Mutations in a helical minibinder against a Leucobacter single-stranded DNA-binding protein

The starting design is an 81-residue minibinder of three helices. It lays its second helix across the strands of a single-stranded DNA-binding protein from Leucobacter, with the first and third helices adding contacts alongside.

Target sequence, possibly one domain of the protein: MSFPIKASFSGFIATEPRPSKTKSGVPRMFARAGKPRYRKEEDGSFTELDPTFHDLVAFGENPVRALSKFSKGDNFVAEGHLHRRTVVREGQTFEIEQFIMSKIGHDSARTSYSVDRSQRANRTAERGTARQVTSAGKEPAFARAIGA

Starting design: GEEEEVEILIKDTRMELEEIREAIERGEATKNHLYDLRMIIIELDMGIKNLKRKGKGKDYIKEMEKLVEEAIRLELKILNQ

Folding the sequences together gives this model.
Amino acid sequence: MSFPIKASFSGFIATEPRPSKTKSGVPRMFARAGKPRYRKEEDGSFTELDPTFHDLVAFGENPVRALSKFSKGDNFVAEGHLHRRTVVREGQTFEIEQFIMSKIGHDSARTSYSVDRSQRANRTAERGTARQVTSAGKEPAFARAIGA
Amino acid sequence: GEEEEVEILIKDTRMELEEIREAIERGEATKNHLYDLRMIIIELDMGIKNLKRKGKGKDYIKEMEKLVEEAIRLELKILNQ
Repeated sequence: MSFPIKASFSGFIATEPRPSKTKSGVPRMFARAGKPRYRKEEDGSFTELDPTFHDLVAFGENPVRALSKFSKGDNFVAEGHLHRRTVVREGQTFEIEQFIMSKIGHDSARTSYSVDRSQRANRTAERGTARQVTSAGKEPAFARAIGA
Repeated sequence: GEEEEVEILIKDTRMELEEIREAIERGEATKNHLYDLRMIIIELDMGIKNLKRKGKGKDYIKEMEKLVEEAIRLELKILNQ
């Protein structure tokens, strides 16, 4: 069996993320997101086109907390799935598409930021390791989840 | 339980749709109303999917589909103003 894969969506936050709740009280957050577009020219250069704009939606505590750390203008990469609803009315087709994110991060190629690693250091120290030894051997970016 | 949650979803959605409809009639609809309608659609569709997966609630599904269509109708009114 193949491993599960989700869709990806990357772009920039176009409106300040707005929190709310579902009718059942589940945390929810909504933003509009812009997707940059480019046309590759014959000489290999790129021409920027007008972006398209799309709904970016988070449900539940963890996705909402993650999206709440973003502001209008931030560049992001999100993982999730596309929700699609199509209705035909009077011979016309109407399609609504919304990206429901499960995870979101800053687009590292377009964003300068630092990562706080003190929480890992604290967990190491709590296991009886001296606190001053925590910085020498940084853990790989991919988690040590192989033992799980 | 679950039937109570679906009935609350339906009741509260009807109320919200009525409020938005009234705002449209007064010429007071905004982009936030448009976005609220889109949230209604996704929440209803999640509920419909859940009921279908459980093989339950045919009448609830039918009512929720009507609400989705009303939400789309109101969205189109806002877009066409």

On helix 2, binder Tyr35, Met39, Ile42 and Met46 cover a largely nonpolar patch that includes target Phe30, Val57, Phe59 and Ile100. Around it, acidic binder residues pair with target Arg18, Lys23, Arg28 and Arg85, while binder Arg38 pairs with target Asp55. All structures and outcomes here are computed, and none has been confirmed by experiment. Each step mutates the parent, meaning the best binder design so far, and is compared with it.

Step 1 combines N32D with I72V and ranks higher. Binder Asn32 hydrogen-bonds to target Arg18, and aspartate, similar in size but negatively charged, turns this into a salt bridge. On helix 3, the smaller Val72 still rests against target Val87. The new charge pair is the likelier source of the gain, although the mutations are not tested apart. Both are carried forward.

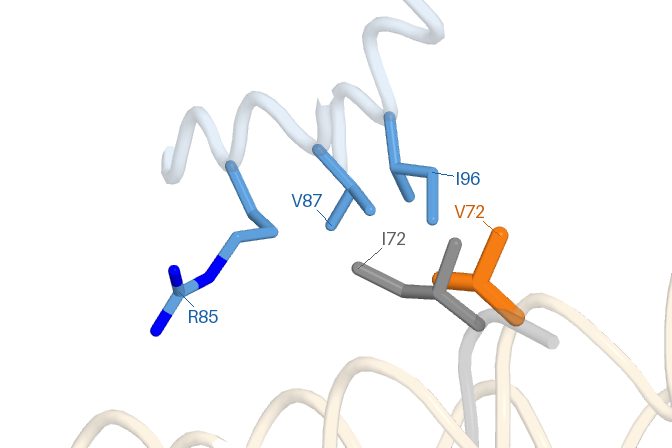
I72V is shown near target Arg85, Val87 and Ile96, with the old side chain gray, the new one orange and target residues blue. The close-ups each come from a single predicted structure, whose polar contacts are dashed; the discussion ignores those that don't recur across predictions.

In step 2, D36M and E43Q together rank far lower. In the parent, binder Asp36 pairs with target Arg18, while binder Glu43 pairs with target Arg28, lies against target Thr22 and Lys23, and hydrogen-bonds to the latter's backbone. Both mutations remove negative charge from helix 2, but the variant cannot be placed reliably, so its contacts are unknown and neither can be singled out. The parent stays.

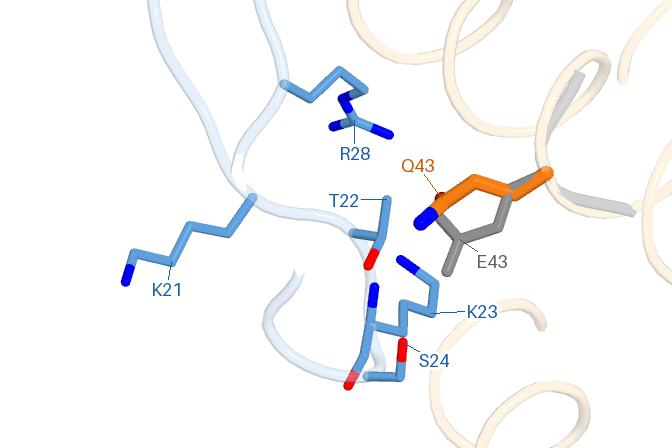
E43Q is overlaid on the parent's pose beside target Thr22, Lys23 and Arg28.

With I40T, step 3 is predicted to bind better. Binder Ile40 on helix 2 has no consistent partner, whereas the threonine hydrogen-bonds to target Lys23. A small polar side chain plausibly suits this charged edge better than a hydrocarbon one. Binder Asp32 also settles against target Arg18, and binder Glu43 stops packing against target Lys23. Thr40 joins the parent.

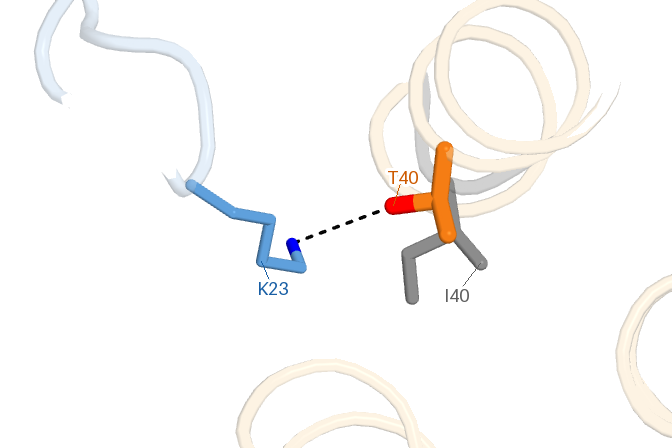
I40T is shown beside target Lys23.

Step 4, M15E with N80D, ranks about the same. Neither position, on helices 1 and 3 respectively, engages the target consistently before or after. The hydrogen bond from binder Thr40 to target Lys23 disappears at no evident cost, suggesting that this bond is not the whole of the threonine's benefit. Neither mutation is kept.

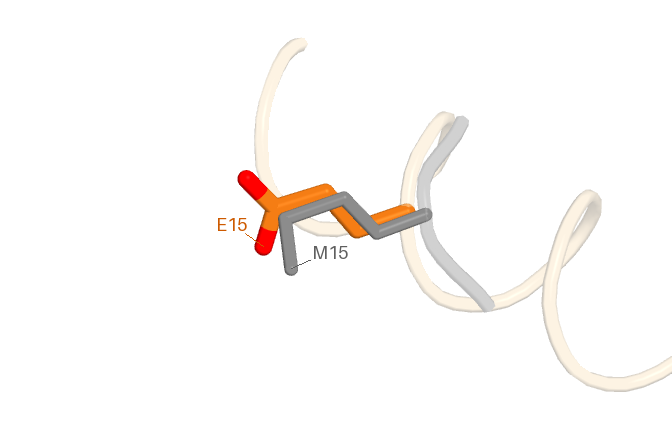
M15E is shown with no target residue close enough to draw.

Step 5 pairs D36M with N80D and ranks lower. Binder Met36 gives up the salt bridge to target Arg18 and finds no replacement. Binder Asp32 also loses its packing against that arginine, although binder Glu43 regains its own against target Lys23. Since position 80 remains out of contact, the missing acid at 36 is the probable cause. The parent is retained.

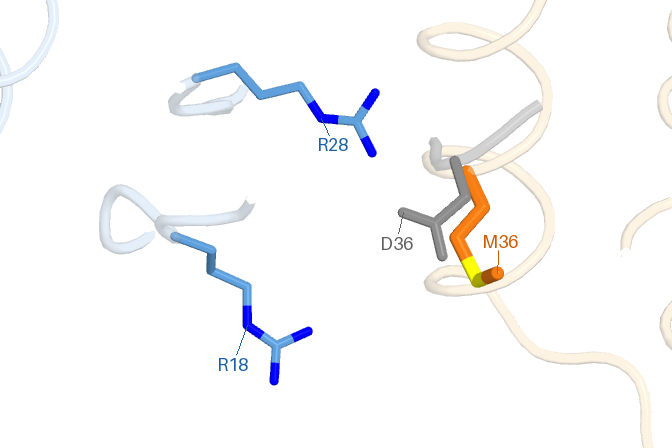
D36M is shown with target Arg18 and Arg28.

L9Q and R38K, in step 6, are predicted to bind worse. On helix 1, glutamine loses the contact that binder Leu9 makes with target Lys23. Binder Lys38 preserves the arginine's salt bridge to target Asp55 and backbone hydrogen bond with target Gln98, remains near the like charge of target Arg32, and adds packing on target Phe30 and Asp55. Among other shifts, binder Glu43 loses its bond to the backbone of target Lys23. Disturbance around that loop may explain the decline, but the mutations cannot be separated, and both are dropped.

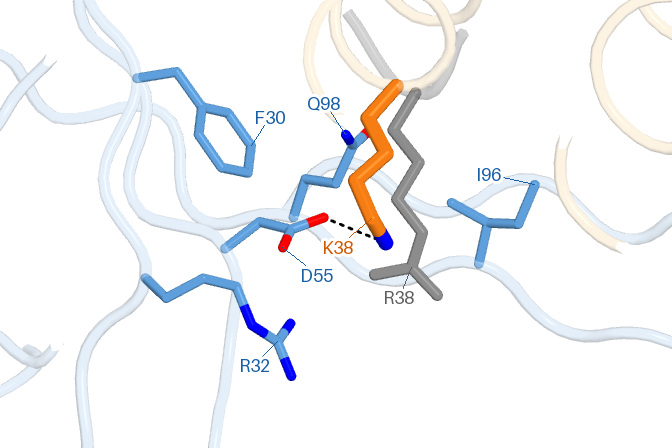
R38K is shown among target Phe30, Arg32, Asp55 and Gln98.

Step 7 introduces E16M and E75Q, and the design ranks far lower. In the parent, binder Glu16 on helix 1 forms a salt bridge with target Lys23, while Glu75 on helix 3 only grazes target Ile96. No dependable binding mode emerges for the variant. Losing an acid beside the target's basic loop is a reasonable, unproven explanation. The parent stands.

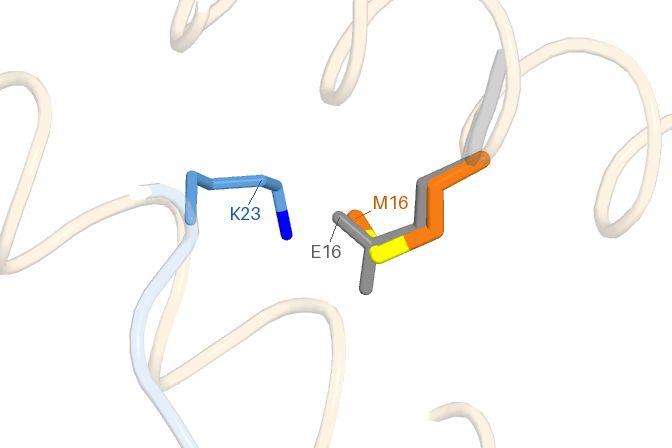
E16M is overlaid on the parent's pose next to target Lys23.

Step 8 tests M15E alone and leaves the ranking essentially unchanged. Neither side chain holds a contact with the target, which is consistent with the tolerance for so different a residue. Binder Met15 remains.

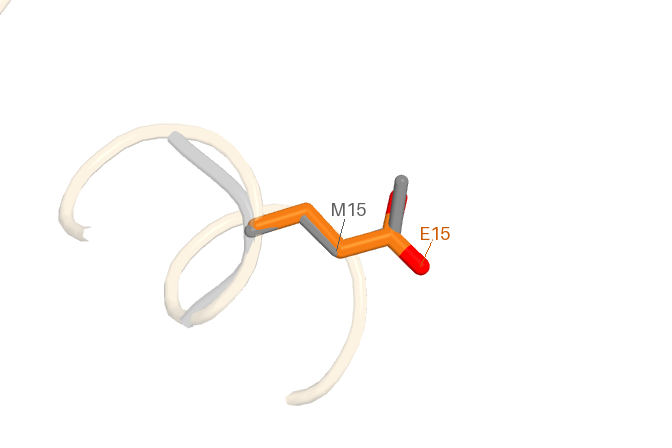
M15E appears without any target residue in drawing range.

In step 9, E65Y is predicted to bind far worse. Binder Glu65 on helix 3 pairs with target Arg85, and the bulky, neutral tyrosine makes no lasting contact. The effects spread: binder Asp45 loses its own salt bridge to target Arg85, and binder Arg38 and Thr40 lose hydrogen bonds with target Gln98 and Lys23, respectively. Binder Glu75 picks up target Arg85, apparently without making up for the wider disruption. Glu65 is kept.

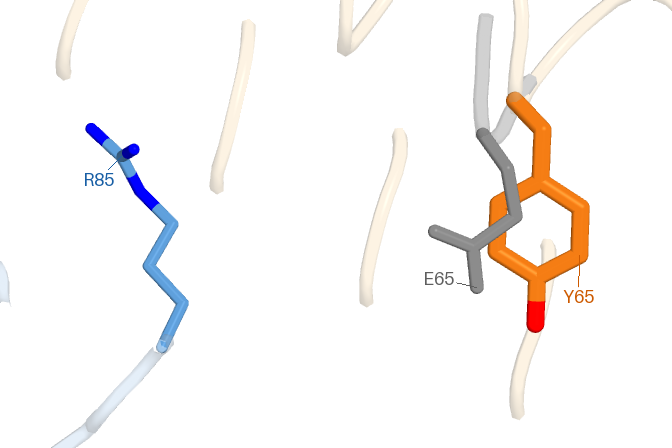
E65Y is shown with target Arg85.

Y35F and M46D make up step 10, which ranks far lower. In the parent, binder Tyr35 lies against target Phe30 and Arg32, and binder Met46 now sits on a target helix at Phe142, Ala145 and Ile146. The variant's placement is uncertain. Putting a carboxylate against that nonpolar surface seems more costly than removing a hydroxyl from a ring, but neither change is isolated. Both are discarded.

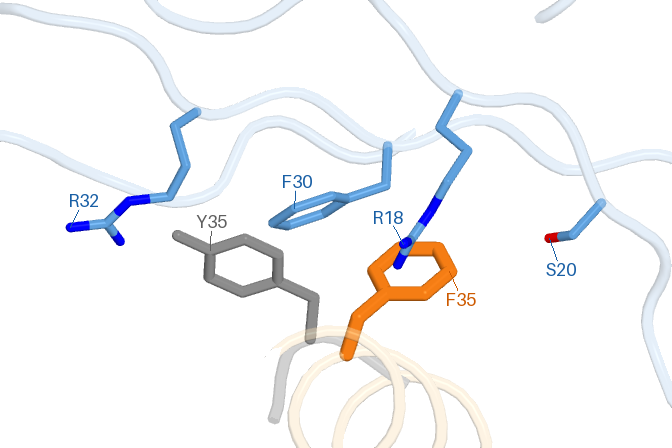
Y35F is shown near target Arg18, Ser20, Phe30 and Arg32.

Step 11, N80D alone, ranks about level with the parent. This position near the binder's C-terminus has no steady partner as either amide or acid, so the added charge appears to matter little. Asn80 stays.

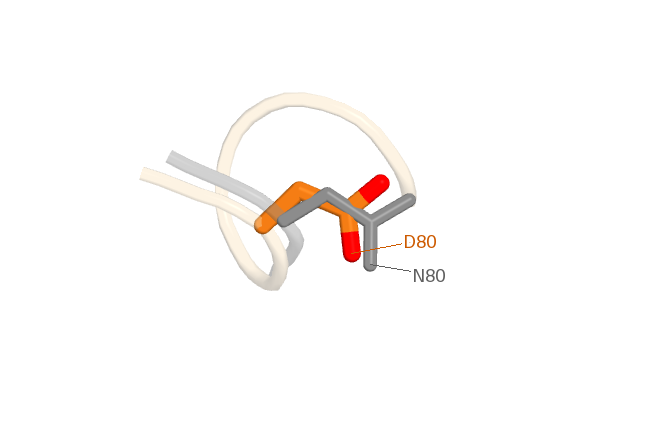
N80D is shown with no target residue near enough to include.

Step 12 combines M39Q with R53K and is predicted to bind far worse. Binder Met39 sits centrally, against target Arg28, Phe30 and Val57, whereas Arg53, farther along helix 2, just brushes target Ala145. The variant yields no trustworthy pose. A polar amide is probably a poor substitute for methionine on this patch, though R53K may contribute. The parent is unchanged.

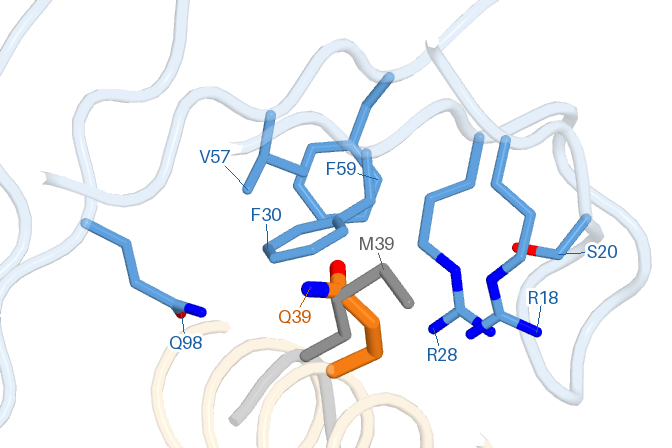
M39Q is shown among target Arg28, Phe30, Val57 and Phe59.

With E5L and R53M, step 13 ranks lower. Binder Leu5 on helix 1 gains a glancing contact with target Ser24 where glutamate has none, and binder Met53 loses the arginine's marginal contact with target Ala145. These small differences do not explain the result. Neither mutation is adopted.

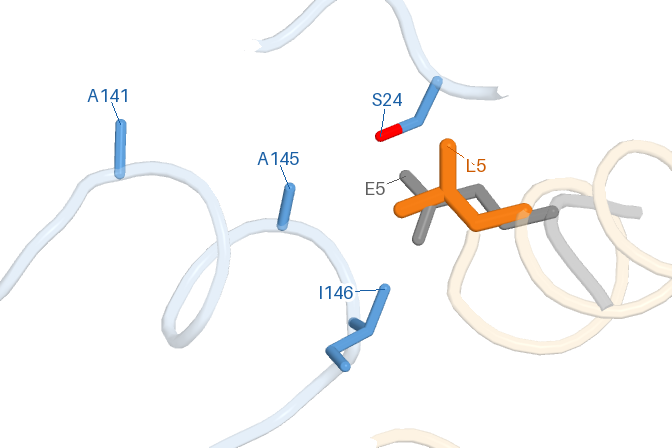
E5L is shown with target Ser24, Ala141, Ala145 and Ile146.

Step 14 brings in A23K and E43M and ranks higher. Binder position 23 on helix 1 stays clear of the target. Binder Met43 gives up the glutamate's salt bridge to target Arg28 and its bond to the backbone of target Lys23, but keeps packing on target Thr22 and Phe142 and adds target Phe59. A flexible nonpolar chain may fit better beside these aromatic rings, though E43M is not tested alone. Elsewhere, binder Asp12 gains hydrogen bonds to target Thr22 and Ser24, binder Leu9 and Glu16 release target Lys23, and binder Tyr35 leaves target Arg32. Both mutations pass into the parent.

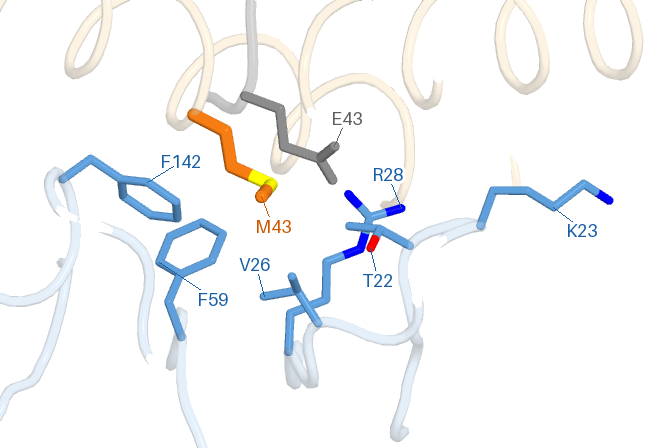
E43M is shown among target Thr22, Lys23, Arg28, Phe59 and Phe142.

In step 15, R38L ranks far lower. Binder Arg38 pairs with target Asp55 despite lying near the positive charges of target Arg32 and Arg85. Leucine would relieve that repulsion but cannot form the salt bridge, and the variant has no well-defined placement. The long, charged side chain therefore seems worth more than the repulsion costs, and it is retained.

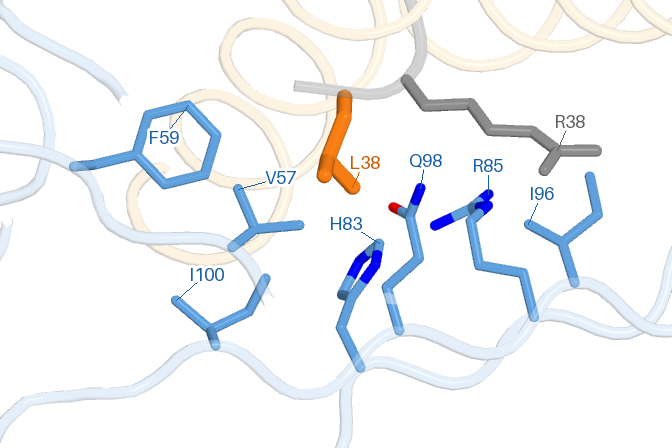
R38L is shown near target Val57, Phe59, His83, Arg85 and Gln98.

Step 16, D12Y with E75A, is predicted to bind far worse. In the parent, binder Asp12 nestles against target Thr22, Lys23 and Ser24, hydrogen-bonding to the threonine and serine, and binder Glu75 now pairs with target Arg85. The variant cannot be positioned with confidence. Tyrosine may be too large for the loop and alanine cannot pair with arginine, so either could be responsible. Both are rejected.

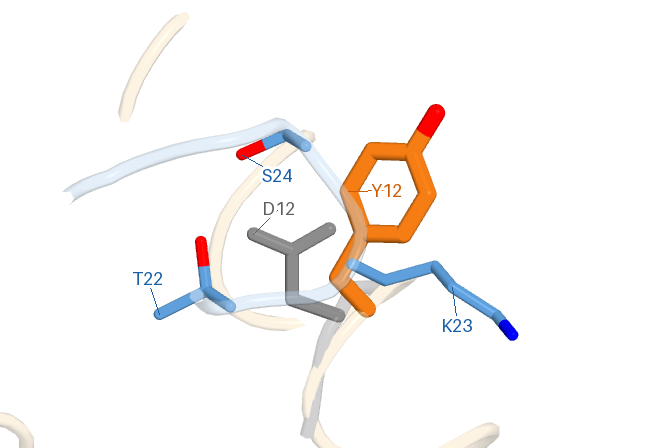
D12Y is overlaid on the parent's pose beside target Thr22, Lys23 and Ser24.

M15E returns in step 17 and makes no appreciable difference to the ranking. Binder Met15 now leans on target Lys23, and glutamate does the same without forming a salt bridge. Either long side chain appears adequate for this contact. The parent keeps methionine.

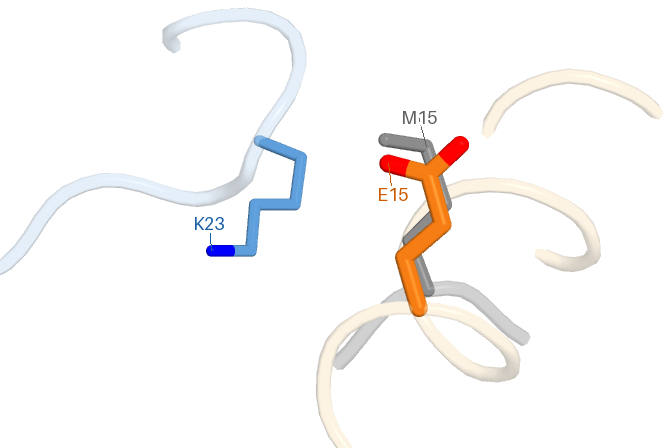
M15E is shown next to target Lys23.

Step 18 makes E16N, which ranks lower. Binder Glu16 now pairs with target Arg28, while the shorter, neutral asparagine holds no contact, and binder Asp36 also loses a hydrogen bond to target Ser20. Together with step 7, this suggests that position 16 benefits from a negative charge that reaches the target's basic residues. Glu16 stays.

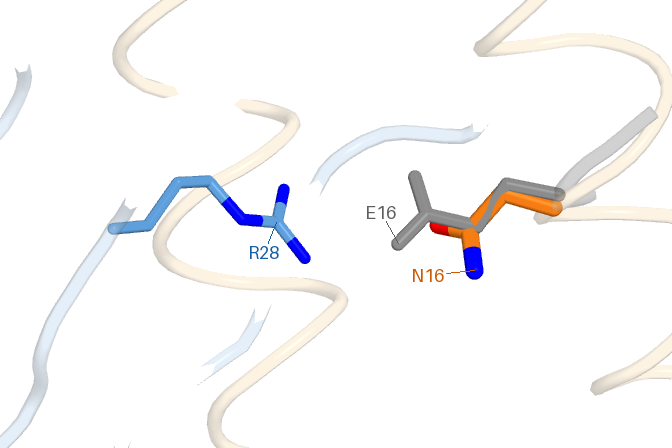
E16N is shown with target Arg28.

The best design overall comes from step 14. It carries A23K, N32D, I40T, E43M and I72V, ranks far higher than the start, and has a confidently predicted interface.

Final design: GEEEEVEILIKDTRMELEEIREKIERGEATKDHLYDLRMTIIMLDMGIKNLKRKGKGKDYIKEMEKLVEEAVRLELKILNQ

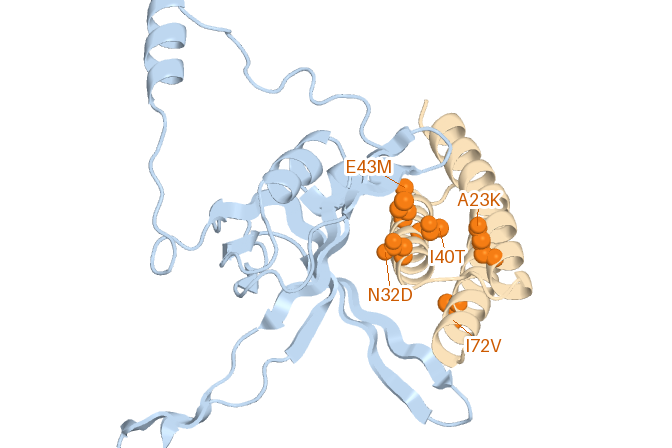
The whole final complex is shown with the target pale blue, the binder pale orange and side chains that differ from the start as orange spheres.

Against this target, the predictions favor a helix with a nonpolar center. Binder Tyr35, Met39, Ile42, Met43 and Met46 cover target Phe30, Val57, Phe59, Ile100, Phe142 and Ile146. Sizeable hydrophobic side chains appear to suit these positions, and polar replacements at 39 or 46 look best avoided, although that evidence comes from paired mutations. At the neighboring position 40, threonine is preferred to isoleucine.

Around that center, the predictions favor acids facing the target's basic and polar rim. Binder Asp32 meets target Arg18, binder Glu16 and Asp36 meet target Arg28, binder Glu75 meets target Arg85, and the compact binder Asp12 bonds to target Thr22 and Ser24. Binder position 38 instead calls for a positive side chain opposite target Asp55, and glutamate is preferred to tyrosine at 65, even though it makes no direct contact in the final model. Binder positions 15 and 80 tolerate acids where tested but gain nothing from them. Neutralizing the paired charges generally accompanies worse predicted binding, the exception being position 43, where methionine extends the nonpolar center.